Mutations in a minibinder against a TfoX N-terminal domain protein

A phenylalanine on a target loop, lying against the binder's first helix, was the landmark of this site. The target was a TfoX N-terminal domain-containing protein from Flavobacteriaceae, and the design was a helical minibinder of 86 residues. All structures and binding effects here were model predictions, and experiments might show otherwise.

Target sequence: MAASTDYLDFILDQLSNWKTIHYKRMFGCIGLYADDLMFGIVSKELLYFKVDESNKADYLAAGSEALKLFKNNSVVASFYEVPIEILEDANQVIAWAKVSLEIQKSKDKK

Starting binder: DEEERLKDQLKEIAERDVKESEEAQDAFAQTLFLLDSFDQARIFIRLLSRARRLGLSVAPFLLGYYRAMRRRDRRAIRRYTRFARQ

Predicted structure:
Amino acid sequence: MAASTDYLDFILDQLSNWKTIHYKRMFGCIGLYADDLMFGIVSKELLYFKVDESNKADYLAAGSEALKLFKNNSVVASFYEVPIEILEDANQVIAWAKVSLEIQKSKDKK
Amino acid sequence: DEEERLKDQLKEIAERDVKESEEAQDAFAQTLFLLDSFDQARIFIRLLSRARRLGLSVAPFLLGYYRAMRRRDRRAIRRYTRFARQ
């Protein structure tokens, strides 16, 4: 099921005080970009942010699961579901998005 | 439909050549969102399929292509595209 435009618009509004967010649709999902780096994904009315060992504990404590692609869940990506409580608080979702963007920026130095 | 055919091909590649490496899985997933068209998706599929047909390890081609696309490295992208088209 494709992500709805209402859900995408809500996410973009929550992040609007942080950065200009660009997005791109492909294969029924939406990639979210800041500074030309993909920090988030929208799939099936759920928001996922990039995770590594530096921020994984916050997601696990909330019970979030990693994004799995294709109907048979054959690819597991290092993006975890953003808890609804975080998404609904603009200051918190921005704080979590910043960490995810920094993770992606750190990979460019390598 | 063309999108469904491409998704089926990508799923097969992921299951066969990618799932044993977390780094490769993550690069595969992120590359899918770096593609700007179905033509680029076909090039990606051909790249990985040709590496496999030649008996080469797929992960290095996947990771190299992901990095080239992410960095907008036009020379590297062209080299991978030429390989895919042979």

At the start, binder helix 1 lay across that phenylalanine, target F27, and another loop residue, target F70. On helix 2, binder D26 paired with target K50 and K107, while binder F33 rested against target C29, M38 and I41. The following loop met target K24.

In our computational screen, S37L was predicted to weaken binding relative to the starting design. This binder loop residue only grazed target M26 as either serine or leucine, so the added hydrophobic bulk found no real partner. Contacts shifted elsewhere, including the loss of one between binder F38 and target M26, which may have contributed.

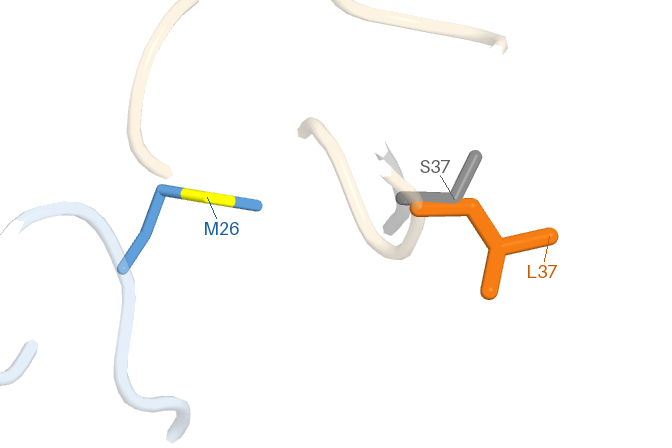
Binder mutation S37L near target M26, with the old side chain gray, the new one orange and the target residue blue. Throughout, dashed lines are the polar contacts of just the one model drawn; a bond that most other predictions lack is treated as absent in the text.

K11E in the binder strengthened predicted binding, and this mutant became the running best. The helix 1 lysine had leaned on target F70. Glutamate kept that contact, reached target K71 and hydrogen-bonded to its backbone. A carboxylate can accept a backbone hydrogen bond, and a negative charge probably suited the neighborhood of a target lysine better than a positive one.

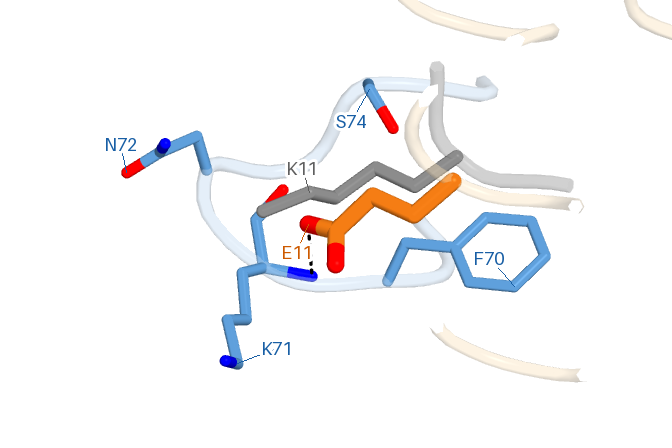
Binder mutation K11E with target F70, K71, N72 and S74.

A note on A29I: modelled affinity fell, and alanine stayed. On helix 2, the alanine had touched target A77. Isoleucine also reached target L69 and V75, while binder F38 lost target M26. The wider contact brought no benefit, perhaps because a bulky, beta-branched side chain altered how the helix sat against the target loop.

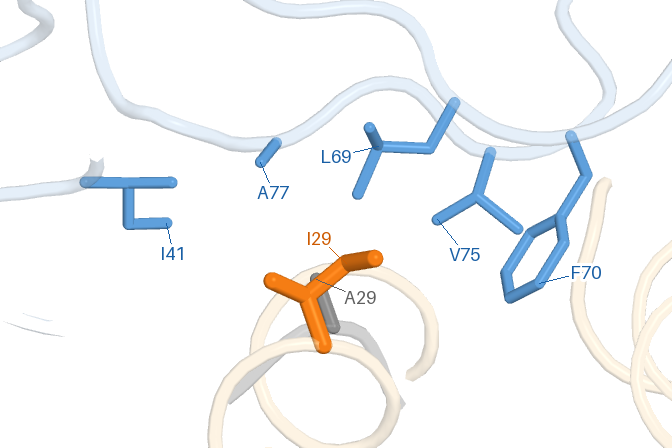
Binder mutation A29I with target I41, L69, F70, V75 and A77.

The screen predicted that E11L together with A29K would weaken binding greatly, and neither was kept. The mutant could not be placed reliably on the target, so its contacts were unknown. Leucine removed the carboxylate that had bonded to target K71, and lysine put a long, charged chain where alanine had met target A77. Either or both could have been responsible.

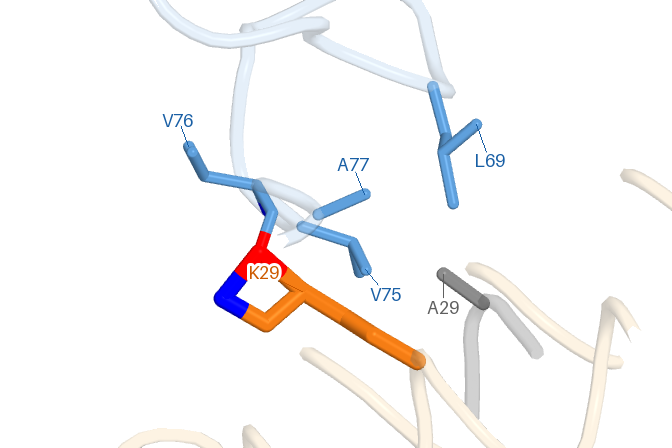
Binder mutation A29K with target L69, V75, V76 and A77.

D36A in the binder left predicted binding about as it was, and was not carried forward. The loop aspartate had formed a salt bridge with target K24, which alanine hardly reached. The bridge apparently added little net benefit, as often happens when water competes for charged groups.

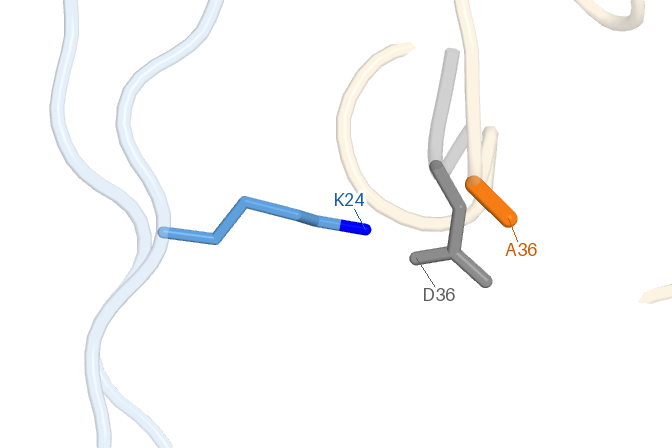
Binder mutation D36A with target K24.

As for E3G, computed affinity dropped below that of the running best. Near the start of helix 1, the glutamate had lain against target F27 and hydrogen-bonded to its backbone. Glycine kept only a trace of contact, and binder F38 lost target M26. Removing the side chain probably cost coverage of the ring, and glycine may also have loosened the helix.

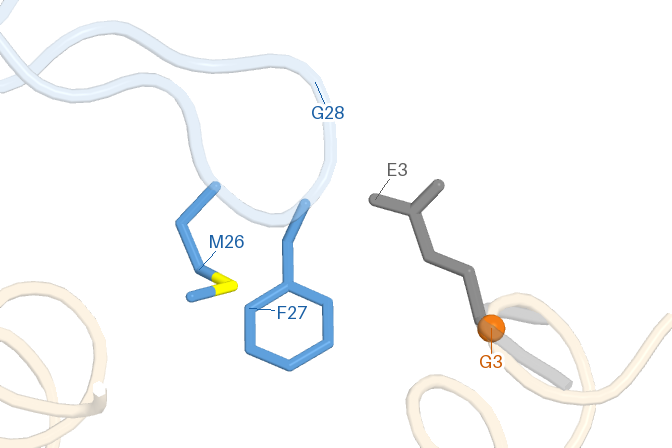
Binder mutation E3G with target M26, F27 and G28.

In our screen, A14F combined with L35F was predicted to strengthen binding, and both joined K11E in the running best. On helix 1, alanine had scarcely reached the target, whereas binder F14 spread over target F70, S74 and V76. In the loop, binder F35 replaced glancing contacts with packing against target F27 and a backbone hydrogen bond to target K24. Hydrogen bonds also rearranged along helices 1 and 2. This mutant alone could not show which ring had helped.

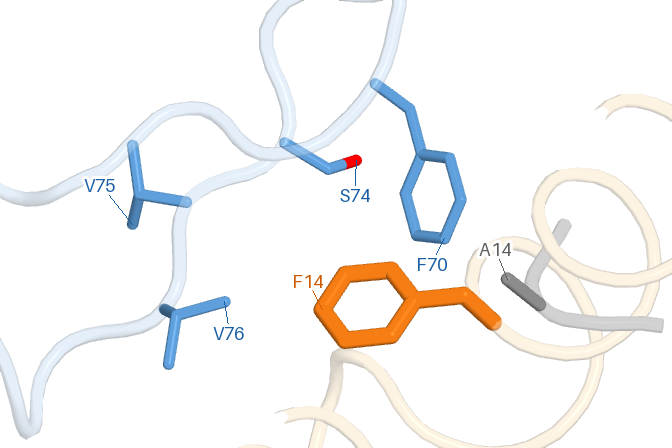
Binder mutation A14F with target F70, S74, V75 and V76.

L32W in the binder sharply weakened predicted binding. The helix 2 leucine had rested against target F27. Tryptophan touched target M26, F27, L69 and F70 and bonded to the M26 backbone, but binder K7, E11 and E15 lost contacts with target F70 or N72. The large indole may have wedged into the interface at the expense of helix 1.

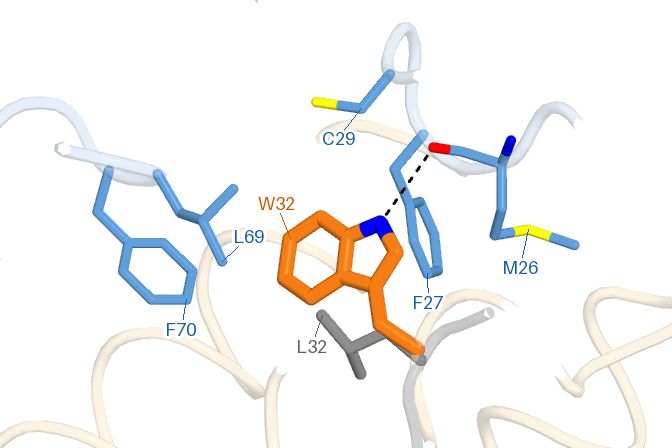
Binder mutation L32W with target M26, F27, C29, L69 and F70.

A note on F14M: expected affinity was about the same, so phenylalanine stayed. Methionine still met target F70 and S74, though no longer V76. A large hydrophobic side chain seemed sufficient here, with or without a ring.

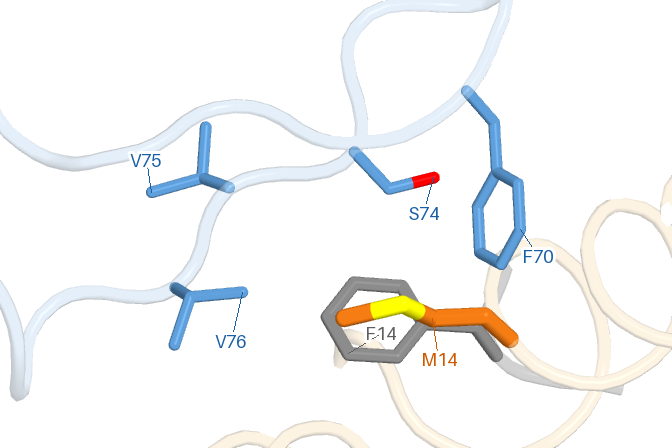
Binder mutation F14M with target F70, S74, V75 and V76.

In the screen, Q30E was predicted to leave binding essentially unchanged, and it was not adopted. The helix 2 glutamine had touched target M38 and F79 and hydrogen-bonded to target Q104. Glutamate gave up M38 and added salt bridges with target K50 and K107, but binder R70 now sat close to the like-charged K107. That repulsion, or the cost of partly burying a charge, may have offset the bridges.

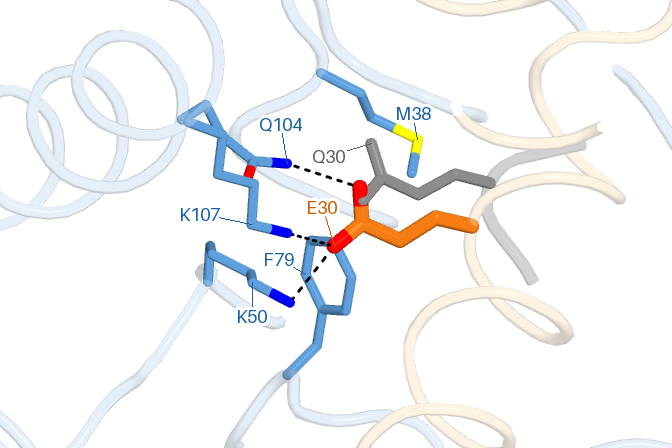
Binder mutation Q30E with target M38, K50, F79, Q104 and K107.

F28I in the binder made predicted binding much weaker. This helix 2 phenylalanine had lain against target F70, while isoleucine found no lasting contact with the target. Binder E22 and Q25 also lost their hold on target A77. The shorter, branched side chain apparently could not span the gap, and the ring may have helped to seat the helix.

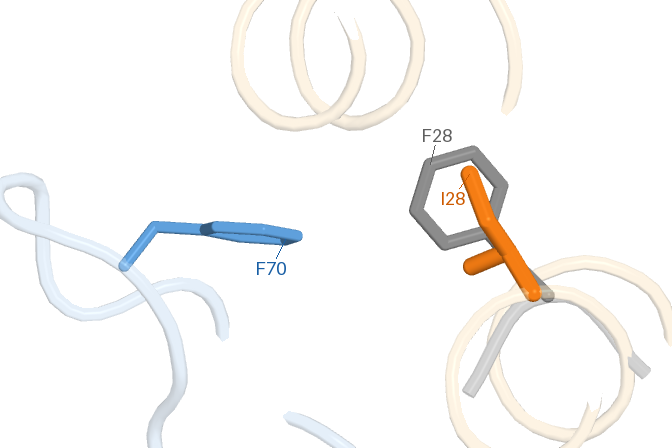
Binder mutation F28I with target F70.

Regarding D26H, modelled affinity fell steeply. In the running best, the aspartate had formed a salt bridge with target K50 and a hydrogen bond with target S78. Histidine hydrogen-bonded to K50 and touched target K107, but lost the bridge and the S78 contact. A larger, mostly neutral ring was probably a poor substitute for a compact anion beside these lysines.

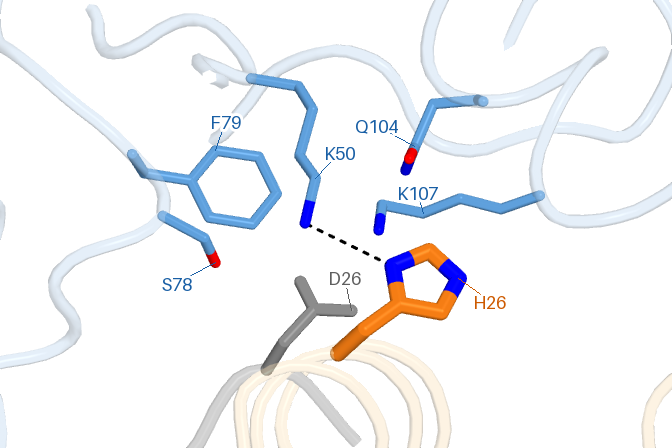
Binder mutation D26H with target K50, S78, F79, Q104 and K107.

In our computational screen, the reversion F35L was predicted to strengthen binding, giving a new running best. Leucine kept the backbone hydrogen bond to target K24 and gave up the contact with target F27. Binder L6 now reached F27, and the backbone of binder F33 bonded to K24, so the smaller side chain may have let the loop settle. Since this mutant differed from the K11E design only by A14F, the earlier gain could be credited to that mutation.

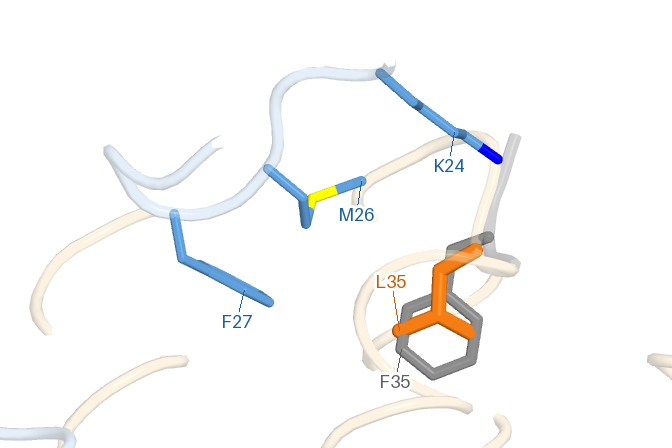
Binder mutation F35L with target K24, M26 and F27.

D36E in the binder left computed binding roughly level, and aspartate was retained. The longer glutamate lost the salt bridge with target K24 and only brushed target M26. The backbones of binder F33, L34 and L35 also let go of K24. The contacts did not explain why these losses cost so little, though the result agreed with D36A.

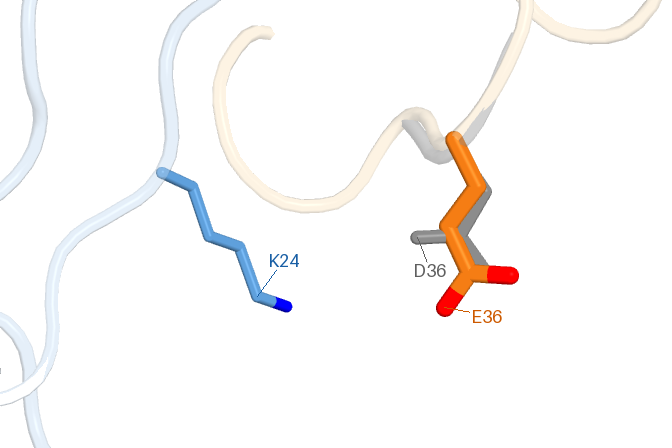
Binder mutation D36E with target K24.

A note on E3D with L10N: predicted affinity was far lower than for the running best. On helix 1, the shorter aspartate all but lost target F27. Leucine had spanned target F27 and F70, whereas asparagine reached only F70. A polar amide probably suited this aromatic patch poorly, but both mutations withdrew contact from F27, and their effects could not be separated.

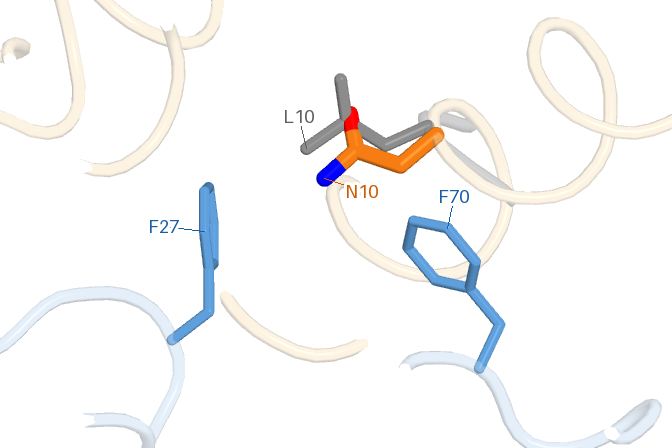
Binder mutation L10N with target F27 and F70.

The screen predicted that E15A would leave binding about unchanged, and the running best stood. The helix 1 glutamate had hydrogen-bonded to target S74. Alanine merely skimmed target N72, and binder E11 lost a hydrogen bond to that residue. These polar contacts appeared to be dispensable.

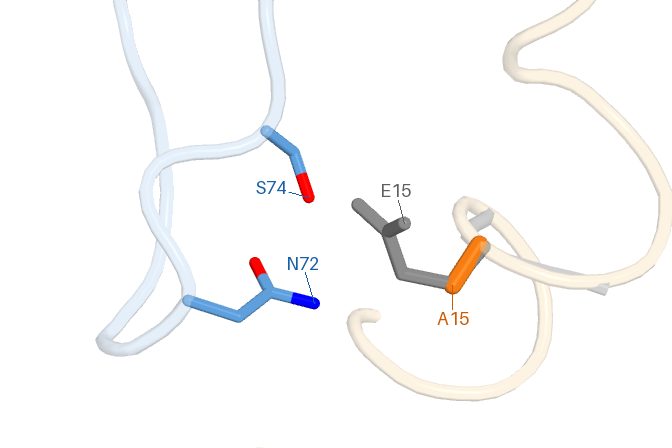
Binder mutation E15A with target N72 and S74.

The best design overall carried K11E and A14F, with leucine restored at position 35. It was predicted to bind far better than the starting design, and its interface was modelled with confidence.

Final binder: DEEERLKDQLEEIFERDVKESEEAQDAFAQTLFLLDSFDQARIFIRLLSRARRLGLSVAPFLLGYYRAMRRRDRRAIRRYTRFARQ

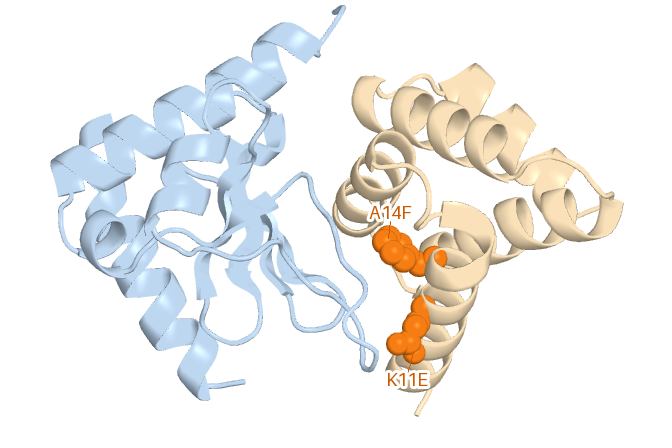
The whole final complex, with the target pale blue, the binder pale orange and the side chains changed by K11E and A14F as orange spheres.

Taken together, the predictions favored a binder that covered target F27 and F70 with well-fitted side chains. On the binder, that meant phenylalanine at 28, leucine at 32, probably leucine at 10, and glutamate rather than glycine at 3. Along the target loop from F70 to V76, they favored glutamate at binder position 11 and a large hydrophobic residue, phenylalanine or methionine, at 14. Aspartate at binder position 26 suited target K50, S78 and K107. Binder F33 sat against target M38, I41 and their neighbors, but was never varied.

The predictions tolerated the substitutions tried at binder positions 15, 30 and 36. They disfavored added bulk at 29, 32, 35 and 37, histidine in place of the acid at 26, and isoleucine in place of the ring at 28. A larger side chain helped at 14, where the original had fallen short of the target, but additional contacts alone were a poor guide to better predicted binding.